The target is a recombinase from the Bacillus cereus group.

Target sequence: MFVDKASGRHFDRPQFNLSTLSSKQLFLIEETYPKWKNREISGVKFMELLELKKNTFYKIIKEYEGTLN

Starting nanobody, numbered sequentially along the chain: DVQLQESGGGSVQAGGSLTLSCTASGLEAPFHRMGWYRQAPGKERELIATITSRGSTNYKDSVQGRFIITRDNTGDNTKSTVTLQMNRLKPEDTAVYYCNTVDIRTGRQTWGQGTRVTVSS

Structure prediction before any mutation:
Amino acid sequence: MFVDKASGRHFDRPQFNLSTLSSKQLFLIEETYPKWKNREISGVKFMELLELKKNTFYKIIKEYEGTLN
Amino acid sequence: DVQLQESGGGSVQAGGSLTLSCTASGLEAPFHRMGWYRQAPGKERELIATITSRGSTNYKDSVQGRFIITRDNTGDNTKSTVTLQMNRLKPEDTAVYYCNTVDIRTGRQTWGQGTRVTVSS
């Protein structure tokens, strides 16, 4: 467990978030996510477009999906 | 500090039309997605339409073809106005409609207070 009180941080563990993406990546995820859910593009191709590795991609997608609820 | 003001709700007969409006201020328009949610009595809030910072739209199936979301940003990108043109309204469209913004960099959401739409048979 990461309790980073000394640096003013609060994390239980490292968490990837949307703010680590470039503006280009952010705009791409906004435009491409509906196509992926509609099966118009594969997950592999989506990962390639975002220039993200698999584990990072799915962490980002989970966080992004939270913004849709 | 994003601030939202909604308007345009009211009562209408089935088959009629209404236009909802939402003005957002204190935002950075390219990084804020905007959208409309609605909540009918006794039901969970549901997303019905979104419009990205670049103008791409997405709609829930039940409103596709009847509702049109549009967006205007000010030239300095500190304000946005989003409208929802609701056509061929049905009694099942009766709900409180909420404007929403999302800062896509952080996932932070801001919600309007809601505007009531009532569609009579």

All structures here are predictions, and the effect of each mutation is computed from the modelled interface rather than measured.

## Variant 1: T52H, R54H, V102H

With T52H, R54H and V102H together, the nanobody ranks far worse than the starting sequence, which remains the working design. In the binder's CDR2, Thr52 lies against target Glu30 and hydrogen-bonds to Glu31, while Arg54 rests on target Phe27. In CDR3, Val102 meets target Thr67. The histidine variant cannot be placed reliably on the target, and no single mutation can be blamed.

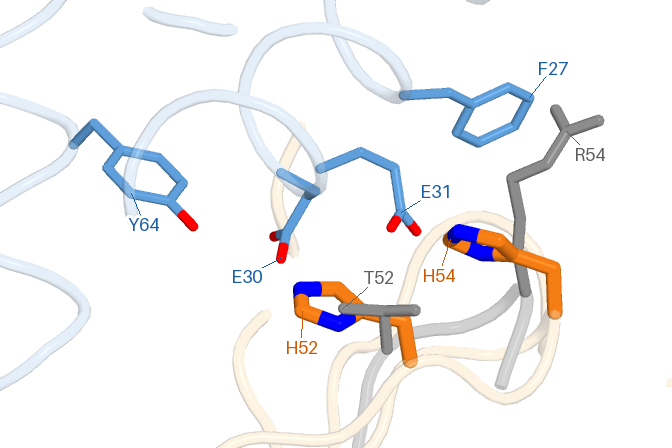
T52H and R54H are overlaid on the earlier design's pose near target Phe27, Glu30 and Glu31, with old side chains gray, new ones orange and target residues blue. Here and below, any dashes link polar atoms that lie close in one sampled model; the text counts only contacts that most of the models share.

## Variant 2: V102L

On its own, V102L is predicted to impair binding. Leucine keeps the hydrophobic character of the valine that touches target Thr67, but is longer and branches farther from the backbone. No dependable pose emerges, so a poorer fit is only an inference.

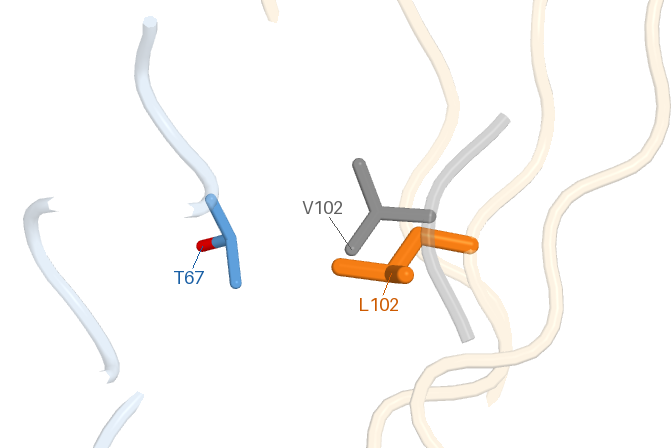
V102L is shown beside target Thr67.

## Variant 3: F31L, S56T, R105H

The combination of F31L, S56T and R105H scores below the working design. Each CDR has a contact residue altered: Phe31 sits against target Ser23 and Phe27, Ser56 hydrogen-bonds to target Glu31, and Arg105 pairs its backbone with that of target Ser19 while leaning on Leu26. The new complex is too uncertain to show which change matters.

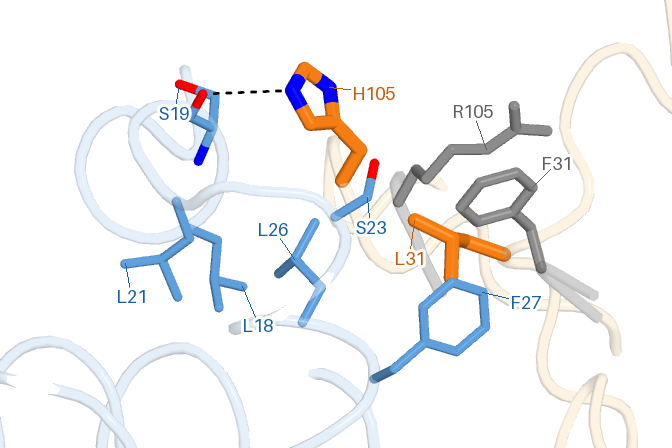
R105H and F31L appear with target Ser19, Ser23, Leu26 and Phe27.

## Variant 4: V102F

Predicted affinity falls with V102F. An aromatic ring replaces the compact valine beside target Thr67, and the binder's position becomes uncertain. Taken with the leucine result, this suggests that extra bulk alone is poorly accommodated here in the starting sequence.

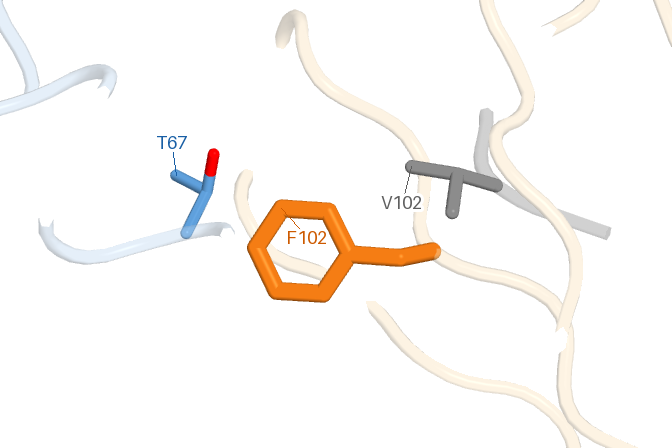
V102F is drawn next to target Thr67.

## Variant 5: Q109R

Q109R, in CDR3, ranks about level with the working design and is not kept. The glutamine only grazes target Gly66 and Thr67, whereas the longer arginine hydrogen-bonds to the Thr67 backbone and reaches Asn69. Losses elsewhere may cancel that gain: binder Phe31 leaves target Phe27, and binder Thr52 and Ser56 give up their hydrogen bonds to target Glu31.

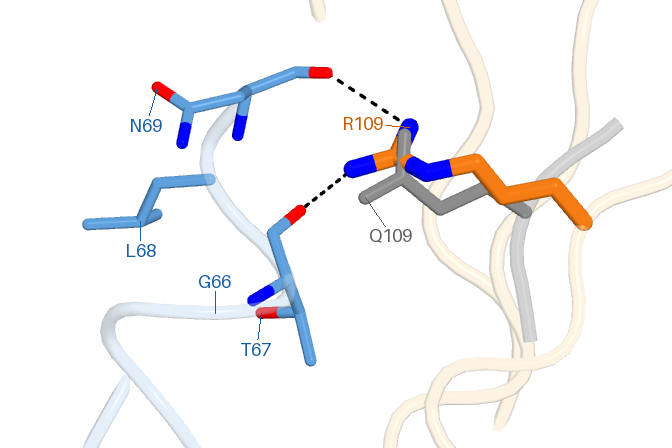
Q109R is shown with target Gly66, Thr67, Leu68 and Asn69.

## Variant 6: R54L

R54L leaves predicted affinity essentially unchanged, so the arginine stays. Where arginine rests on target Phe27, leucine rests on target Glu31, apparently an even trade.

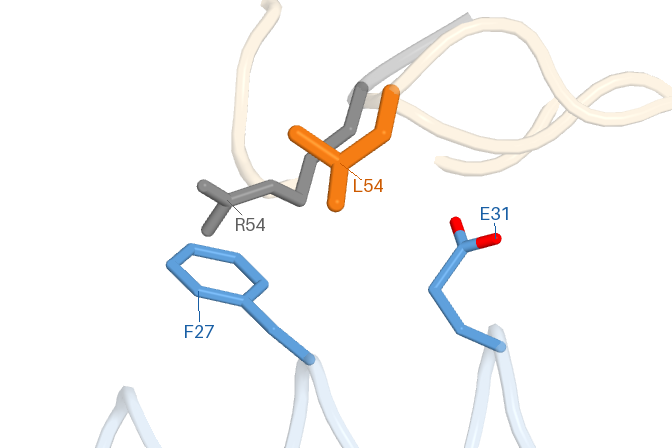
R54L appears alongside target Phe27 and Glu31.

## Variant 7: S53T

S53T ranks worse than the working design. Binder Ser53, in CDR2, has no consistent contact with the target, and the threonine variant has no trustworthy pose, so contacts do not explain the result. The added methyl group may disturb the loop's shape.

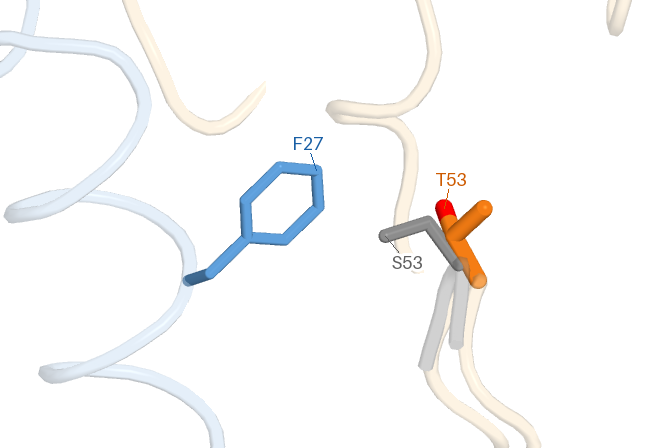
S53T is shown with target Phe27.

## Variant 8: R33M, N58I, V102Q

Together, R33M, N58I and V102Q are predicted to impair binding severely. Binder Arg33, in CDR1, forms a salt bridge with target Glu30 and hydrogen-bonds to the side chain and backbone of target Thr67, chemistry that methionine cannot reproduce. Binder Asn58 only brushes target Pro34, and glutamine puts a polar group where Val102 meets Thr67. Losing the arginine is a plausible cause, but the mutations are not separated and the complex is poorly defined.

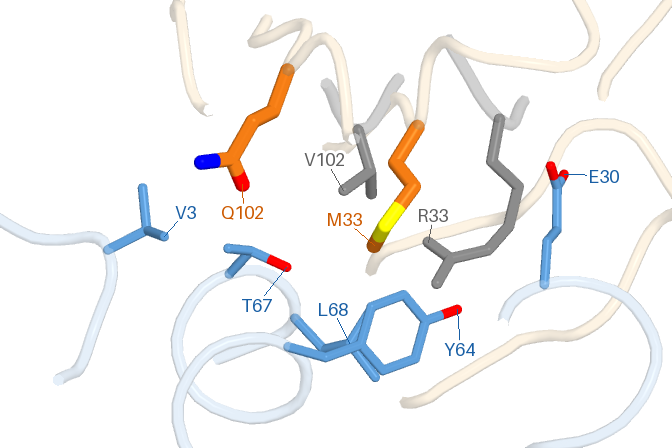
R33M and V102Q are drawn with target Glu30, Tyr64, Thr67 and Leu68.

## Variant 9: F31N, V102L, Q109R

Combining F31N, V102L and Q109R raises predicted affinity, and all three enter the working design. Binder Asn31 keeps the phenylalanine's contacts with target Ser23 and Phe27, adds Leu26, and hydrogen-bonds to both the side chain and backbone of Ser23, a natural partner for an amide. Binder Leu102 lies against target Thr67, and Arg109 bonds to that residue's backbone.

Elsewhere, binder Arg105 gains hydrogen bonds to target Ser23 and the Leu21 backbone, while binder Tyr37 and Ile104 lose their packing against target Asn69 and Leu26, respectively. Neither V102L nor Q109R helps alone, but F31N is never isolated, so the gain could come from the asparagine or from the combination.

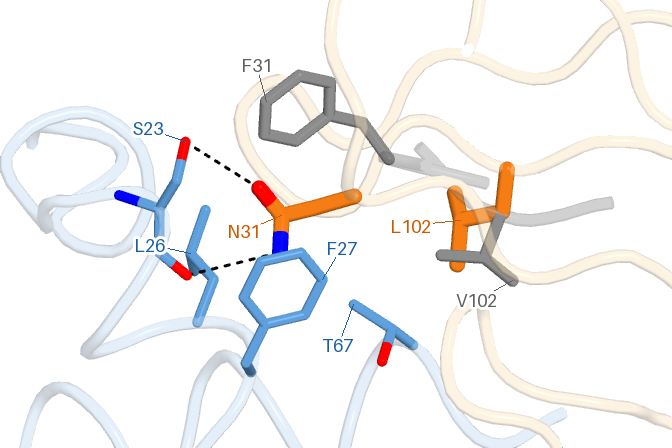
F31N and V102L are shown with target Ser23, Leu26, Phe27 and Thr67.

## Variant 10: G107A

G107A scores about the same as the new working design and is set aside. This CDR3 glycine skims target Phe16, and alanine makes an equally marginal contact with target Thr67. A methyl group seems too short to engage the surface.

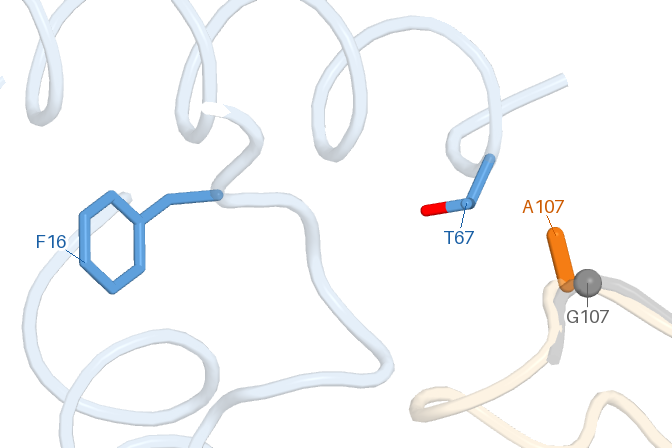
G107A appears with target Phe16 and Thr67.

## Variant 11: R105L

Predicted affinity falls sharply with R105L. Besides its backbone pairing with target Ser19, binder Arg105 now hydrogen-bonds to Ser23 and the backbones of Ser19 and Leu21, and lies along Ser19 and Leu26. The variant has no reliable pose, plausibly because a leucine side chain cannot donate hydrogen bonds.

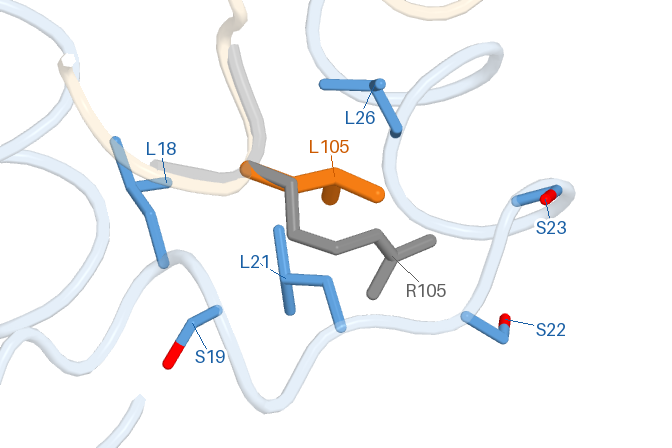
R105L is drawn among target Ser19, Leu21, Ser23 and Leu26.

## Variant 12: G107Q

G107Q is predicted to improve binding and is carried forward. In place of glycine's glancing contact with target Phe16, glutamine settles against target Leu18, Glu63 and Thr67 and hydrogen-bonds to Glu63. The binder's framework Tyr37 also regains its packing against target Asn69. Since alanine makes no real difference here, the benefit probably comes from greater reach and a polar tip.

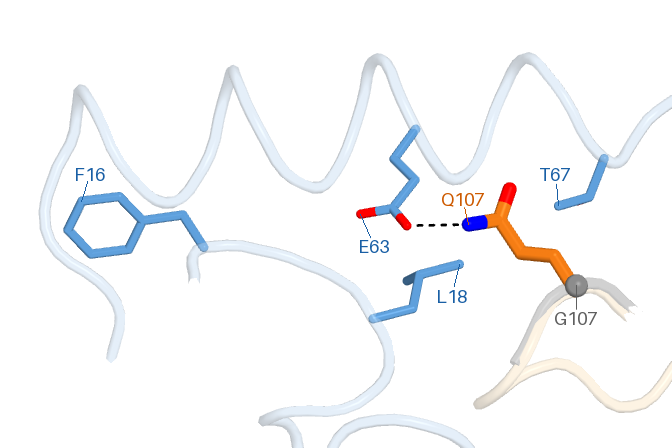
G107Q is shown with target Phe16, Leu18, Glu63 and Thr67.

## Variant 13: R105L

With Gln107 in place, R105L scores far below the working design. This time the contacts can be read: leucine preserves the backbone pairing with target Ser19 and the contact with Leu26, but loses the arginine's other hydrogen bonds to the Ser19 and Leu21 backbones. Binder Asn31 also loses its bonds to target Ser23 and its contact with Phe27, although binder Ile104 returns to target Leu26. The arginine thus appears both to grip the target's backbone and to support CDR1's position.

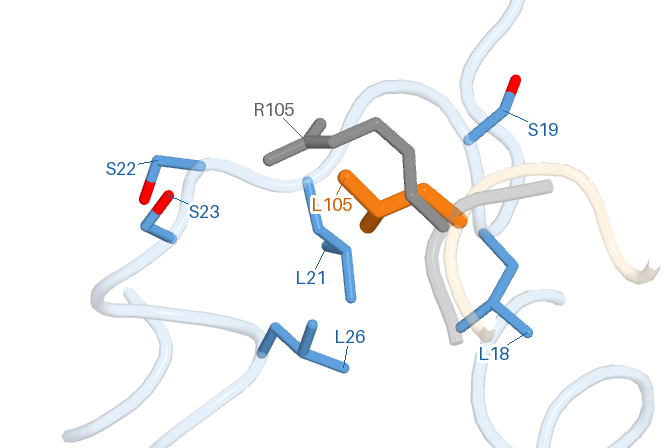
R105L appears beside target Ser19, Leu21, Ser23 and Leu26.

## Variant 14: R33N

R33N ranks far worse. In the working design, binder Arg33 forms the salt bridge to target Glu30 and hydrogen-bonds to Tyr64 and Thr67, linking two helical stretches. Asparagine is polar but short and neutral, and the variant finds no convincing placement. This single mutation suggests that length and charge matter here, consistent with the earlier methionine variant.

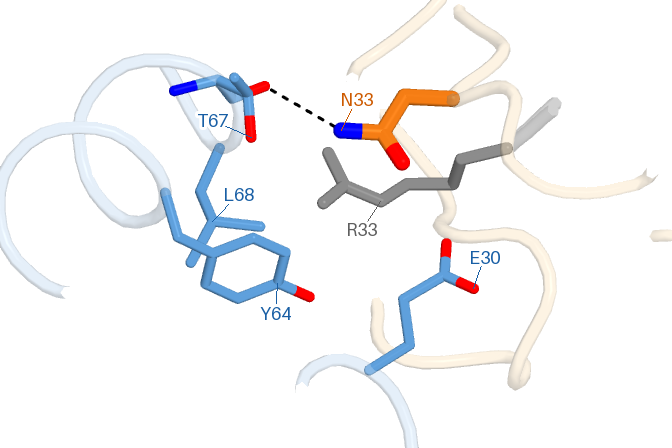
R33N is shown with target Glu30, Tyr64, Thr67 and Leu68.

## Variant 15: R54L

Made in the current background, R54L scores above the working design and is adopted. Binder Arg54 by now touches both target Phe27 and Glu31, and leucine does the same, so the contacts alone do not explain the gain. Leucine may suit the aromatic ring better once it can reach it: in variant 6, where the mutation is neutral, it meets only Glu31.

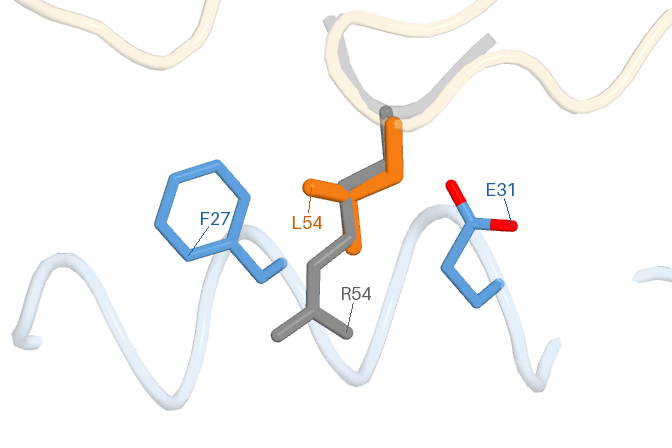
R54L is drawn with target Phe27 and Glu31.

## Variant 16: S53G

S53G is predicted to impair binding greatly and is not kept. Binder Ser53 scarcely reaches target Phe27, and glycine makes no lasting contact. The larger change is in CDR1, where Asn31 loses its hydrogen bonds to target Ser23 and its packing against Phe27. Since threonine also ranks worse, serine may help hold the loops in shape.

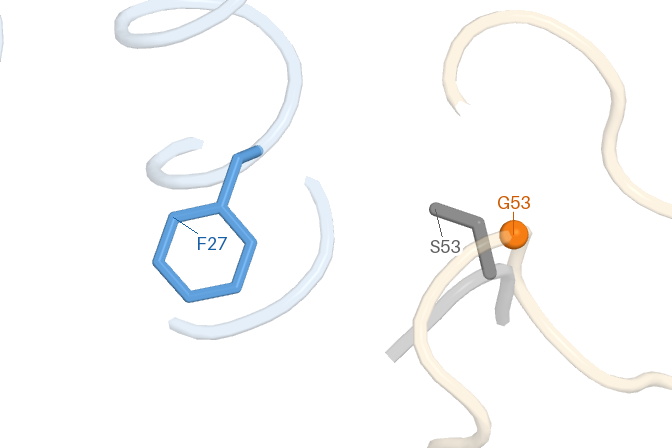
S53G appears with target Phe27.

## The best design and what the target favors

The best design is variant 15, carrying F31N, R54L, V102L, G107Q and Q109R. It ranks far better than the start, though its interface is predicted with only moderate confidence.

Final sequence: DVQLQESGGGSVQAGGSLTLSCTASGLEAPNHRMGWYRQAPGKERELIATITSLGSTNYKDSVQGRFIITRDNTGDNTKSTVTLQMNRLKPEDTAVYYCNTLDIRTQRRTWGQGTRVTVSS

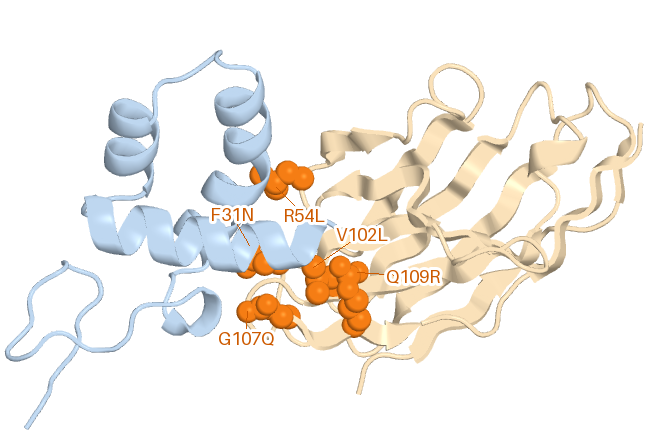
The final complex is shown with the target pale blue, the binder pale orange and the side chains that differ from the start as orange spheres.

The predictions favor a binder anchored by long, positively charged hydrogen-bond donors: Arg33 facing target Glu30, Tyr64 and Thr67, and Arg105 facing the target backbone at Ser19 and Leu21. Around these they favor Gln107 reaching target Glu63 and, in the later background, a hydrophobic Leu54 against target Phe27. Binder Asn31 at target Ser23, with Leu102 and Arg109 at target Thr67, is supported only as a set. The small hydroxyl side chains of binder Thr52 and Ser56 still bond to target Glu31, though neither is tested alone.

The predictions argue against shorter, neutral replacements for either anchoring arginine, against enlarging binder position 102 by itself, and against exchanging binder Ser53 for threonine or glycine, however little it touches the target.